# Tuning a minibinder against a Corynebacterium protein

The target is a tetracyclin repressor-like C-terminal domain-containing protein from Corynebacterium kalinowskii.

Target sequence: MQLEHYIDSWAVEILRKYRATVSDDAPKPQRAKAHAFGYVACALSDPMSFEAYIEVASSSVVTTSFENVDSYFEQGQSFQLWVSEVRDCIRAGGGPPSPWLLFENSVILWCMGHGLAHGMSKGPLRFFPEDLKRDLLGPIIDMSFSSLYRRLGLSFDGFEDRPVIRPPG

Starting binder sequence: MLEPFLHLIESFIDNLIDFVRNSDFGLSDKDFFALVATLALGFVHIFGRILRRNPELAREFQRGVRRLFRVARRTRRRQRRRRRRR

Structure prediction before any mutation:
Amino acid sequence: MQLEHYIDSWAVEILRKYRATVSDDAPKPQRAKAHAFGYVACALSDPMSFEAYIEVASSSVVTTSFENVDSYFEQGQSFQLWVSEVRDCIRAGGGPPSPWLLFENSVILWCMGHGLAHGMSKGPLRFFPEDLKRDLLGPIIDMSFSSLYRRLGLSFDGFEDRPVIRPPG
Amino acid sequence: MLEPFLHLIESFIDNLIDFVRNSDFGLSDKDFFALVATLALGFVHIFGRILRRNPELAREFQRGVRRLFRVARRTRRRQRRRRRRR
Repeated sequence: MQLEHYIDSWAVEILRKYRATVSDDAPKPQRAKAHAFGYVACALSDPMSFEAYIEVASSSVVTTSFENVDSYFEQGQSFQLWVSEVRDCIRAGGGPPSPWLLFENSVILWCMGHGLAHGMSKGPLRFFPEDLKRDLLGPIIDMSFSSLYRRLGLSFDGFEDRPVIRPPG
Repeated sequence: MLEPFLHLIESFIDNLIDFVRNSDFGLSDKDFFALVATLALGFVHIFGRILRRNPELAREFQRGVRRLFRVARRTRRRQRRRRRRR
């Protein structure tokens, strides 16, 4: 219990630091991208704390019926921050206010980001040159959101075609 | 209830397929394959931890998988019998 709150607070501090680099008035995908950079930063800066974080975060995702999906949004603060950013992206693209759609896509994008975070720190991508890892992170996140919008049939004018935003380091 | 998670798996696969079809990062085939495999492993890592921590969900998942295998075996047997008779 006390450890769960501590590790979530650790992640929240990093995530909020990265989110703060982007204005609230910025295109919604840029705000969500900043959060995703923060997630990767958690994994790279302190792999042991990140493993503890994943243990806590994965245990708070509970399978319920489609009618009961809202309970997932009451879990740890770090997950609520992510869900809030995904909600704003779906809304900005003209998507419906569906709790299940929100949960589904929050988890899908989390899994994509987790694959990057884990892969670059401990997994198959750890052997990529550091410059390549930095240059790939932004475009891969952009493509993950683009795939979301294509699958949902949403209009998305907030994509960035600028160079990769580097994680702080 | 397992149906939300089966839908989630299906949706992740669809998302990954779209990612593969529409991505061009200037990577070699080897490096691109490593990237795609890494994304898939990210899902397996998260989903595996979810199942490990939720035994009721894990049991429901196993029941759903067994149901799919029974249907697949029956379909293959019927197709083989039709082919042999013709």

All structures and binding effects described here were computed, not measured.

## 1. L8F+N22Q+S23P

In the binder's first helix, Leu8 lay against the target's Glu104 and Val107, and Asn22 against its Arg150. Ser23, in the following loop, only grazed target Met143. Together the changes gave a large predicted loss, so the starting design remained the running best.

Phe8 added target Ile108, Gln22 moved to Met143, and Pro23 made no lasting contact. Binder Phe12, Asn15 and Leu27 each gave up a partner. Proline may have constrained the loop awkwardly, but no change was isolated.

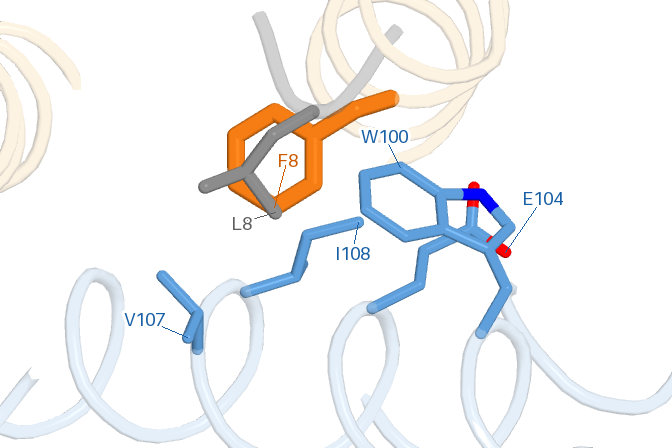
L8F beside target Trp100, Glu104, Val107 and Ile108, with the old side chain gray, the new one orange and target residues blue. Only one of the repeated predictions is pictured each time, with dashes for its possible hydrogen bonds; the description keeps to bonds found in a majority of the models.

## 2. L35M

Leu35, in the binder's second helix, rested on target Ile140. Methionine here produced a predicted loss and was dropped.

Met35 left Ile140 and merely brushed target Leu125. Both side chains are hydrophobic, so shape probably mattered: branched leucine may fit this spot better than a longer, more flexible chain.

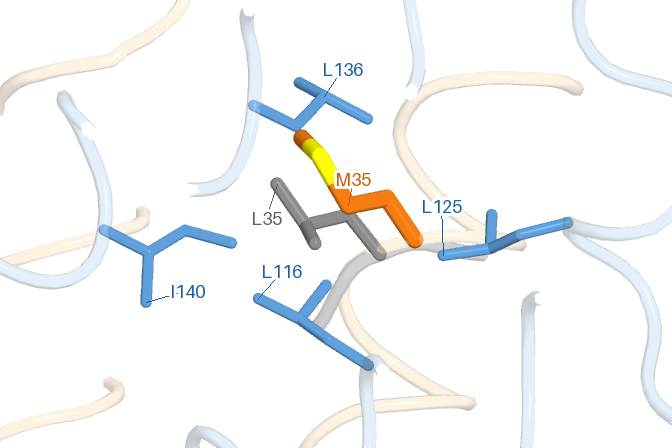
L35M with target Leu116, Leu125, Leu136 and Ile140.

## 3. F25Y

The binder's loop residue Phe25 covered a nonpolar patch formed by target Leu136, Pro139 and Ile140. Adding a hydroxyl brought a large predicted loss, and phenylalanine stayed.

Tyr25 kept Pro139 but traded the other partners for target Met143, while binder Phe12 and Phe19 also lost hydrophobic contacts. The patch probably offers a hydroxyl nothing to compensate for leaving water.

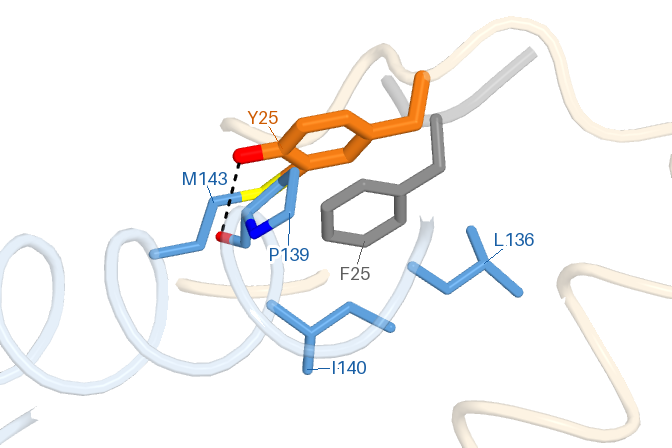
F25Y with target Leu136, Pro139, Ile140 and Met143.

## 4. F19Y+F25Y+D31E

Phe19, in the binder's first helix, sat among target Met112, Ile140 and Met143. Phe25 covered the neighboring nonpolar patch, and second-helix Asp31 touched target Phe128. The result was a large predicted loss, and none of the changes was kept.

The binder shifted on the target. Tyr19 retained only Met143, Tyr25 moved to target Met143, Arg162 and Pro163, and Glu31 still met Phe128. The hydroxyls were the likelier culprits, since F25Y had already done poorly alone.

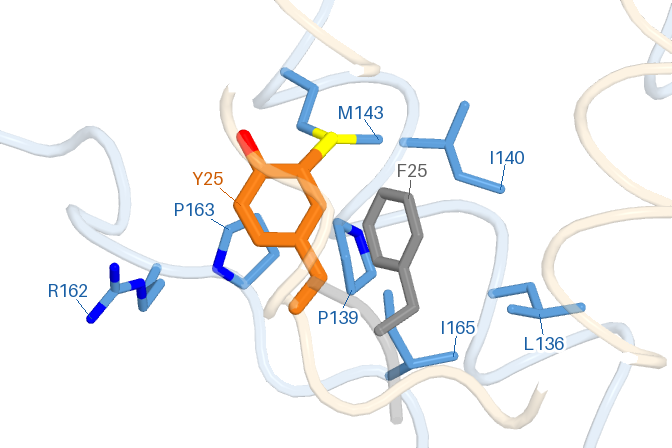
F25Y with target Leu136, Pro139, Ile140, Met143, Arg162 and Pro163.

## 5. F19L

This variant exchanged the binder's Phe19 ring, set among target Met112, Ile140 and Met143, for a smaller hydrophobic group. A predicted loss followed, leaving the running best as it was.

Leu19 reached only Ile140. Binder Asn15 gained a hydrogen bond to target Ser147, but other first-helix contacts fell away. Leucine was probably too small to span the space between the methionines.

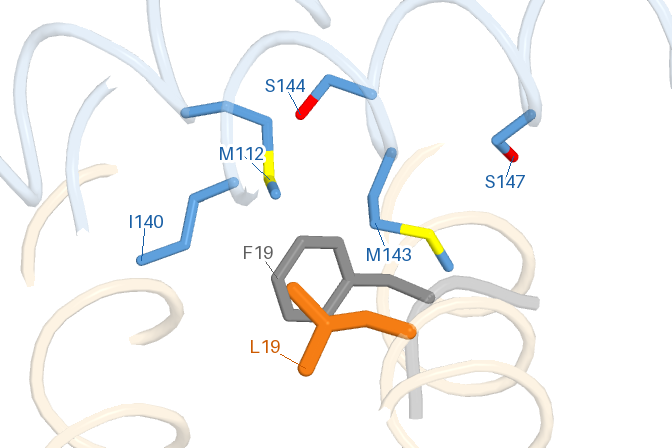
F19L with target Met112, Ile140, Met143, Ser144 and Ser147.

## 6. L8F+S11E+F25L

Binder Leu8 touched target Glu104 and Val107, Ser11 hydrogen-bonded to that same glutamate, and Phe25 lay over Leu136, Pro139 and Ile140. Predicted binding was essentially unchanged, and the variant was not adopted.

The pose, however, moved. Phe8 settled among target Ile108, Met112, Ser144, Ser147 and Leu148, Glu11 formed a salt bridge with Arg150, and Leu25 met Leu132 and Asp135. New contacts apparently offset those lost around target Phe66, Trp100 and Glu104, so this said little about each change in the original pose.

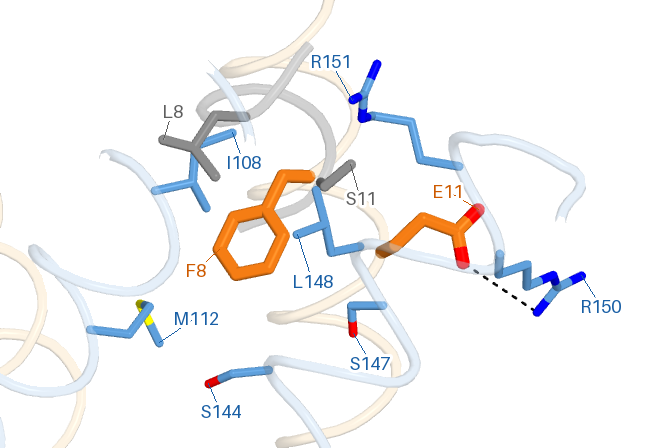
L8F and S11E near target Ile108, Met112, Ser147, Leu148 and Arg150, with the old binder overlaid on the new pose.

## 7. F19Y

Tyrosine was now tried alone at binder position 19, where phenylalanine contacted target Met112, Ile140 and Met143. It was set aside after a large predicted loss.

No reliable pose emerged, so the new contacts could not be read. Taken with F19L, the result suggested that this site needs both the size of a ring and a fully nonpolar tip.

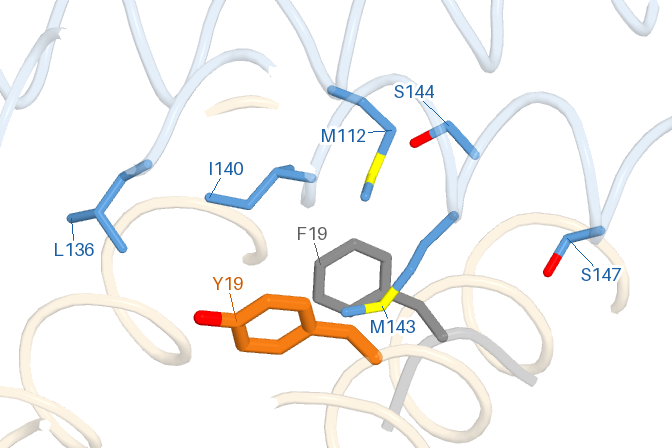
F19Y with target Met112, Leu136, Ile140 and Met143.

## 8. N15E+F43L+I46M

The binder's first-helix Asn15 touched target Ile108 and hydrogen-bonded to Arg151. In the second helix, Phe43 rested on target Cys111, and Ile46 on Ile54, Trp110, Cys111 and His114. This combination also came out as a large predicted loss and was discarded.

The binder could not be placed with confidence. A charge beside Ile108 or altered packing around Cys111 could have been responsible, but there were no dependable contacts to decide between them.

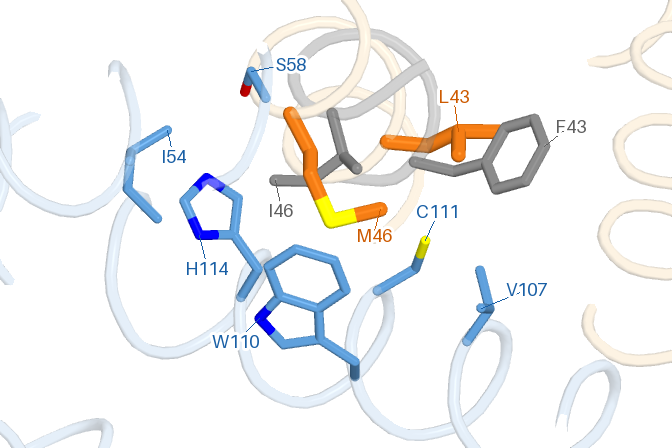
I46M and F43L with target Ile54, Val107, Trp110, Cys111 and His114.

## 9. F12Y+L27D+L57F

Binder Phe12, in the first helix, lay on target Ile108, Cys111 and Met112, and loop residue Leu27 on target Leu132 and Leu136. Leu57, in the third helix, had no consistent target partner. With a large predicted loss, the variant did not replace the running best.

Tyr12 kept the same partners and Phe57 reached target Thr64, but Asp27 lost hold of both leucines. Putting a carboxylate on that greasy surface was a plausible cause, though the Tyr12 hydroxyl may have contributed.

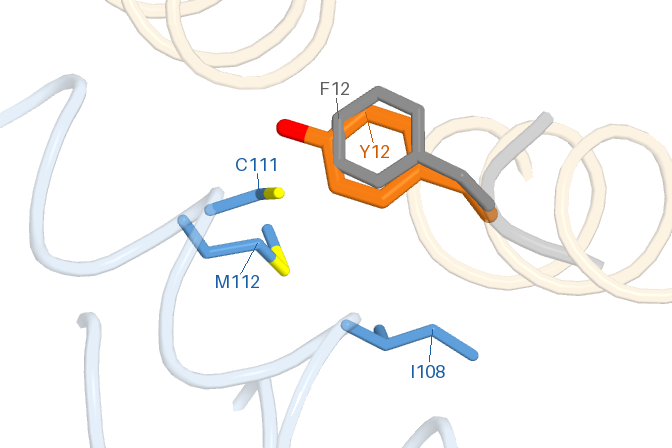
F12Y with target Ile108, Cys111 and Met112.

## 10. P4R+N15Q+A34L

Near the start of the binder, Pro4 touched target Phe66 and Trp100. Asn15 contacted target Ile108 and Arg151, while second-helix Ala34 hardly reached target Leu125. These changes delivered a large predicted gain, and all three entered the running best.

Gln15 kept the Arg151 hydrogen bond, added one to the backbone of target Ser144, and extended to Met112 and Ser147. Leu34 covered target Pro124 and Leu125, and Arg4 stayed on Trp100. Binder Phe19 gained a backbone hydrogen bond to Ser147, although Ser11 lost its bond to Glu104. The longer side chains at 15 and 34 probably filled unused space, but the credit could not be divided.

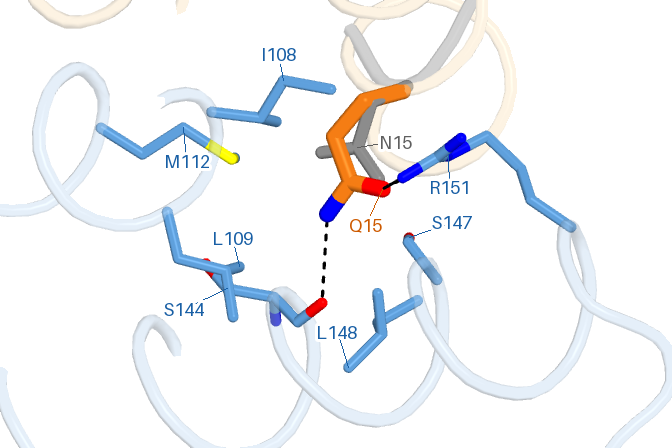
N15Q with target Ile108, Met112, Ser144, Ser147 and Arg151.

## 11. F5M+L16F+D18N

All three sites were in the binder's first helix. Phe5 touched target Phe66, Leu16 skimmed Met112, and Asp18 made a hydrogen bond to Ser147 and a salt bridge with Arg150. A large predicted loss left the running best at variant 10.

Met5 and Phe16 kept much the same contacts. Asn18 hydrogen-bonded to Ser147 and Arg150 but, being neutral, could not form the salt bridge. The missing charge was a reasonable suspect, although it was not tested alone.

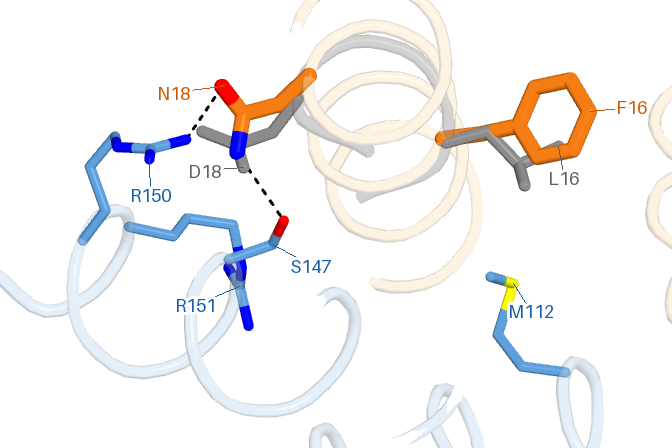
D18N and L16F with target Met112, Ser147, Arg150 and Arg151.

## 12. Q15I+L34F+L57I

Binder Gln15 hydrogen-bonded to target Arg151 and the Ser144 backbone, Leu34 covered target Pro124 and Leu125, and Leu57 remained free of the target. This variant registered a predicted loss and was not carried forward.

Ile15 touched target Met112, Ser147 and Leu148, but its side chain could not hydrogen-bond. Phe34 only glanced off Leu125, and Ile57 stayed uninvolved. New links from binder Glu10 and Ser11 to Arg151 apparently did not make up for the lost bonds and packing.

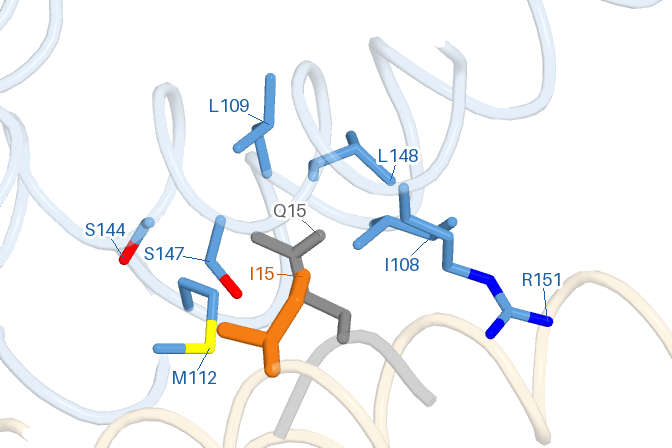
Q15I with target Met112, Ser144, Ser147, Leu148 and Arg151.

## 13. R4W+F19H+I46K

The binder's Arg4 lay on target Trp100, Phe19 among Met112, Ile140, Met143 and Ser144, and Ile46 against Trp110, Cys111 and His114. Replacing them caused a large predicted loss, so all three were retained.

The binder slid, bringing Trp4 to target Leu148 and Arg151 and breaking contacts with Phe66 and Glu104. Lys46 kept its neighbors and hydrogen-bonded to target Ser58, whereas His19 held only Met143. That fitted the apparent dislike of polar rings at 19, without clearing the other changes.

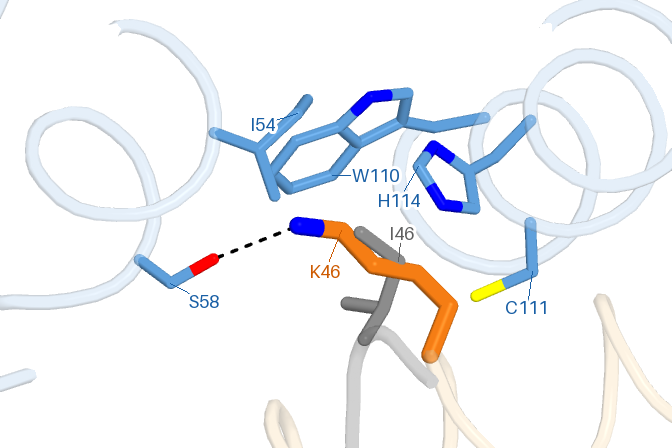
I46K with target Ile54, Ser58, Trp110, Cys111 and His114.

## 14. T38S

Thr38, in the binder's second helix, leaned on target Leu125. Removing its methyl group made no appreciable difference to predicted binding, and threonine was kept.

Ser38 still touched Leu125, with only minor gains and losses elsewhere. The methyl group seemed to contribute little.

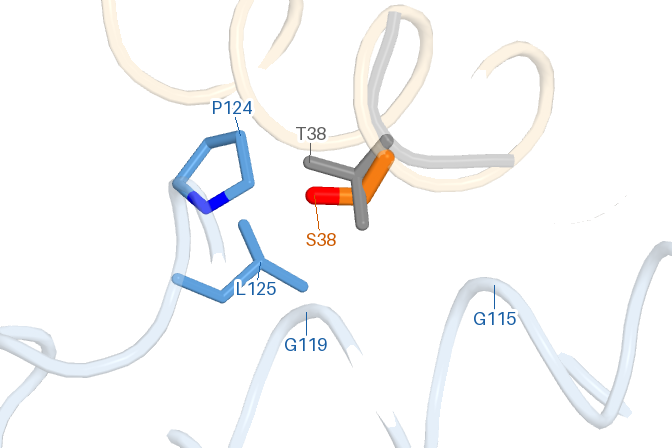
T38S with target Gly115, Gly119, Pro124 and Leu125.

## 15. S11Y+D18E+L35R

Binder Ser11 now made only faint contact with target Glu104, Ile108 and Arg151. Asp18 paired with target Ser147 and Arg150, and Leu35 rested on Ile140. The outcome was a large predicted loss, and the running best stood.

Tyr11 gained a hydrogen bond to target Asn105, but Glu18 scarcely met Arg150 despite keeping its charge. Arg35 stretched over target Pro139, Ile140 and Met143. A misplaced carboxylate and a positive charge on nonpolar surface could each have outweighed the tyrosine's new contacts.

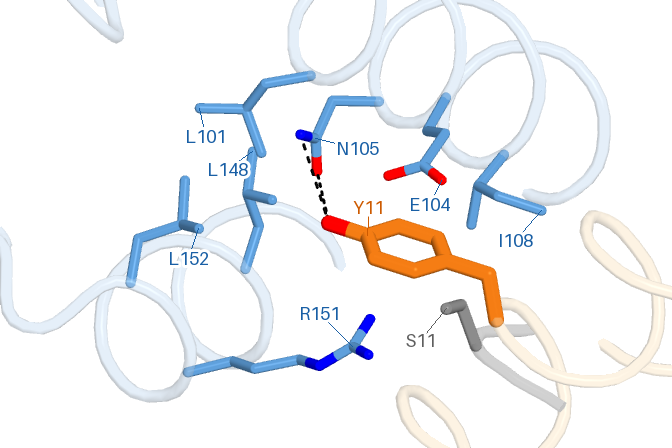
S11Y with target Glu104, Asn105, Ile108 and Arg151.

## 16. N22H

At the end of the binder's first helix, Asn22 touched target Arg150. Histidine left predicted binding about level and was not taken up.

His22 added a hydrogen bond to Arg150 and contact with target Met143. These brought no evident benefit, perhaps because water competes for hydrogen bonds at the rim of an interface.

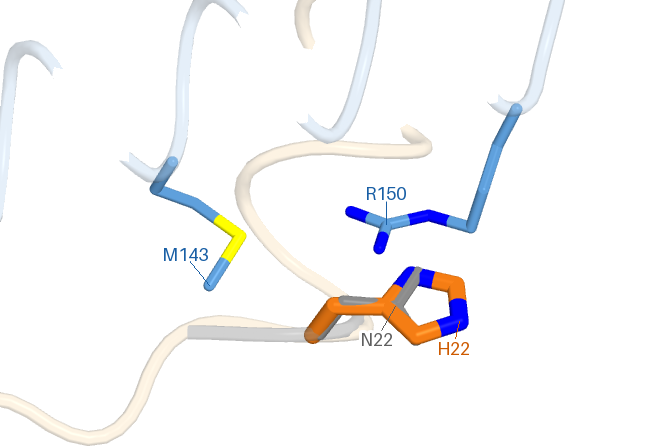
N22H with target Met143 and Arg150.

## 17. F25Y+L34W+L35H

Binder Phe25 covered target Leu136, Pro139, Ile140 and Met143, Leu34 lay on Pro124 and Leu125, and Leu35 on Ile140. The changes amounted to a large predicted loss, and none was retained.

Tyr25 had no stable target contact, Trp34 traded Pro124 for target Phe128, and His35 stayed on Ile140. F25Y had been costly alone in the starting design, so it may explain much of this result.

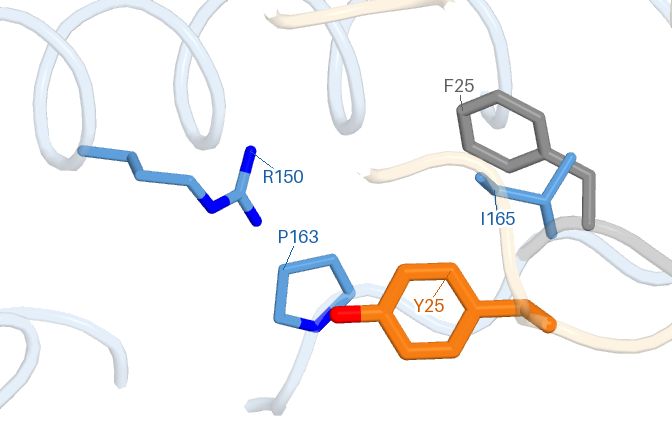
F25Y with target Arg150, Pro163 and Ile165, with the old binder overlaid on the new pose.

## 18. M1F

Met1, at the binder's N-terminus, made only light contact with target Phe66 and Glu67. Phenylalanine yielded a predicted gain and joined the running best.

Phe1 settled against Phe66, plausibly because a rigid ring offers that aromatic residue a broader surface. Binder Leu16 gained contact with target Met112 and Phe47 with Val62, though a few other contacts faded.

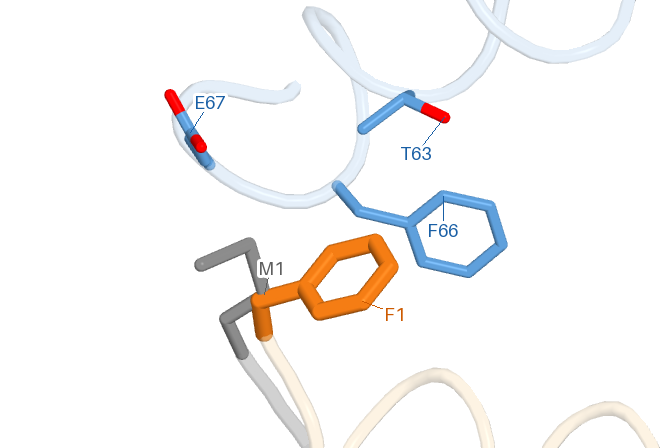
M1F with target Thr63, Phe66 and Glu67.

## What the predictions favor

The best design overall was variant 18, carrying M1F+P4R+N15Q+A34L. It showed a large predicted gain over the start, with a confidently modelled interface.

Final binder sequence: FLERFLHLIESFIDQLIDFVRNSDFGLSDKDFFLLVATLALGFVHIFGRILRRNPELAREFQRGVRRLFRVARRTRRRQRRRRRRR

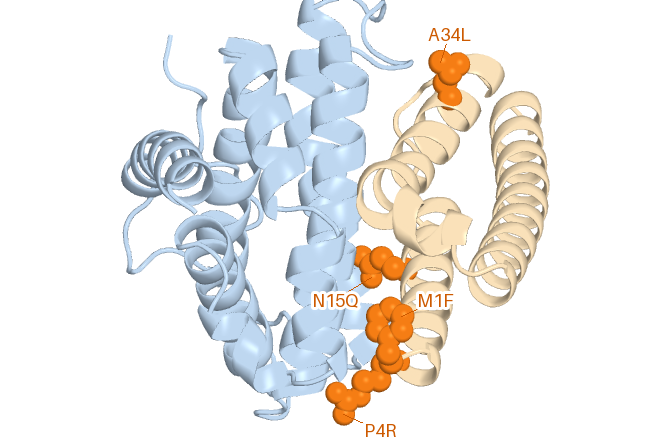
The whole final complex, with the target pale blue, the binder pale orange and side chains that differ from the start as orange spheres.

The predictions favor a largely hydrophobic binding face. The clearest preferences were binder Phe19 among target Met112, Ile140 and Met143, Phe25 over target Leu136, Pro139 and Ile140, Leu35 on Ile140, and Phe1 against target Phe66. Binder Phe12, Phe43 and Ile46 around target Cys111, Leu27 on Leu132 and Leu136, and Leu34 on Pro124 and Leu125 also carried the interface, though they were only changed in combinations.

Polar side chains appear to need the right reach. The favored arrangement has binder Gln15 hydrogen-bonding to target Arg151 and the Ser144 backbone, and Asp18 pairing with Ser147 and Arg150, again on evidence from combined changes. Binder positions 22 and 38 tolerated histidine and serine, respectively.

The predictions argue against tyrosine at 19 or 25, shrinking Phe19 to leucine, and methionine at 35. Less directly, they discourage charges on the nonpolar patches under 27 and 35, and replacing Asp18 with even a close relative.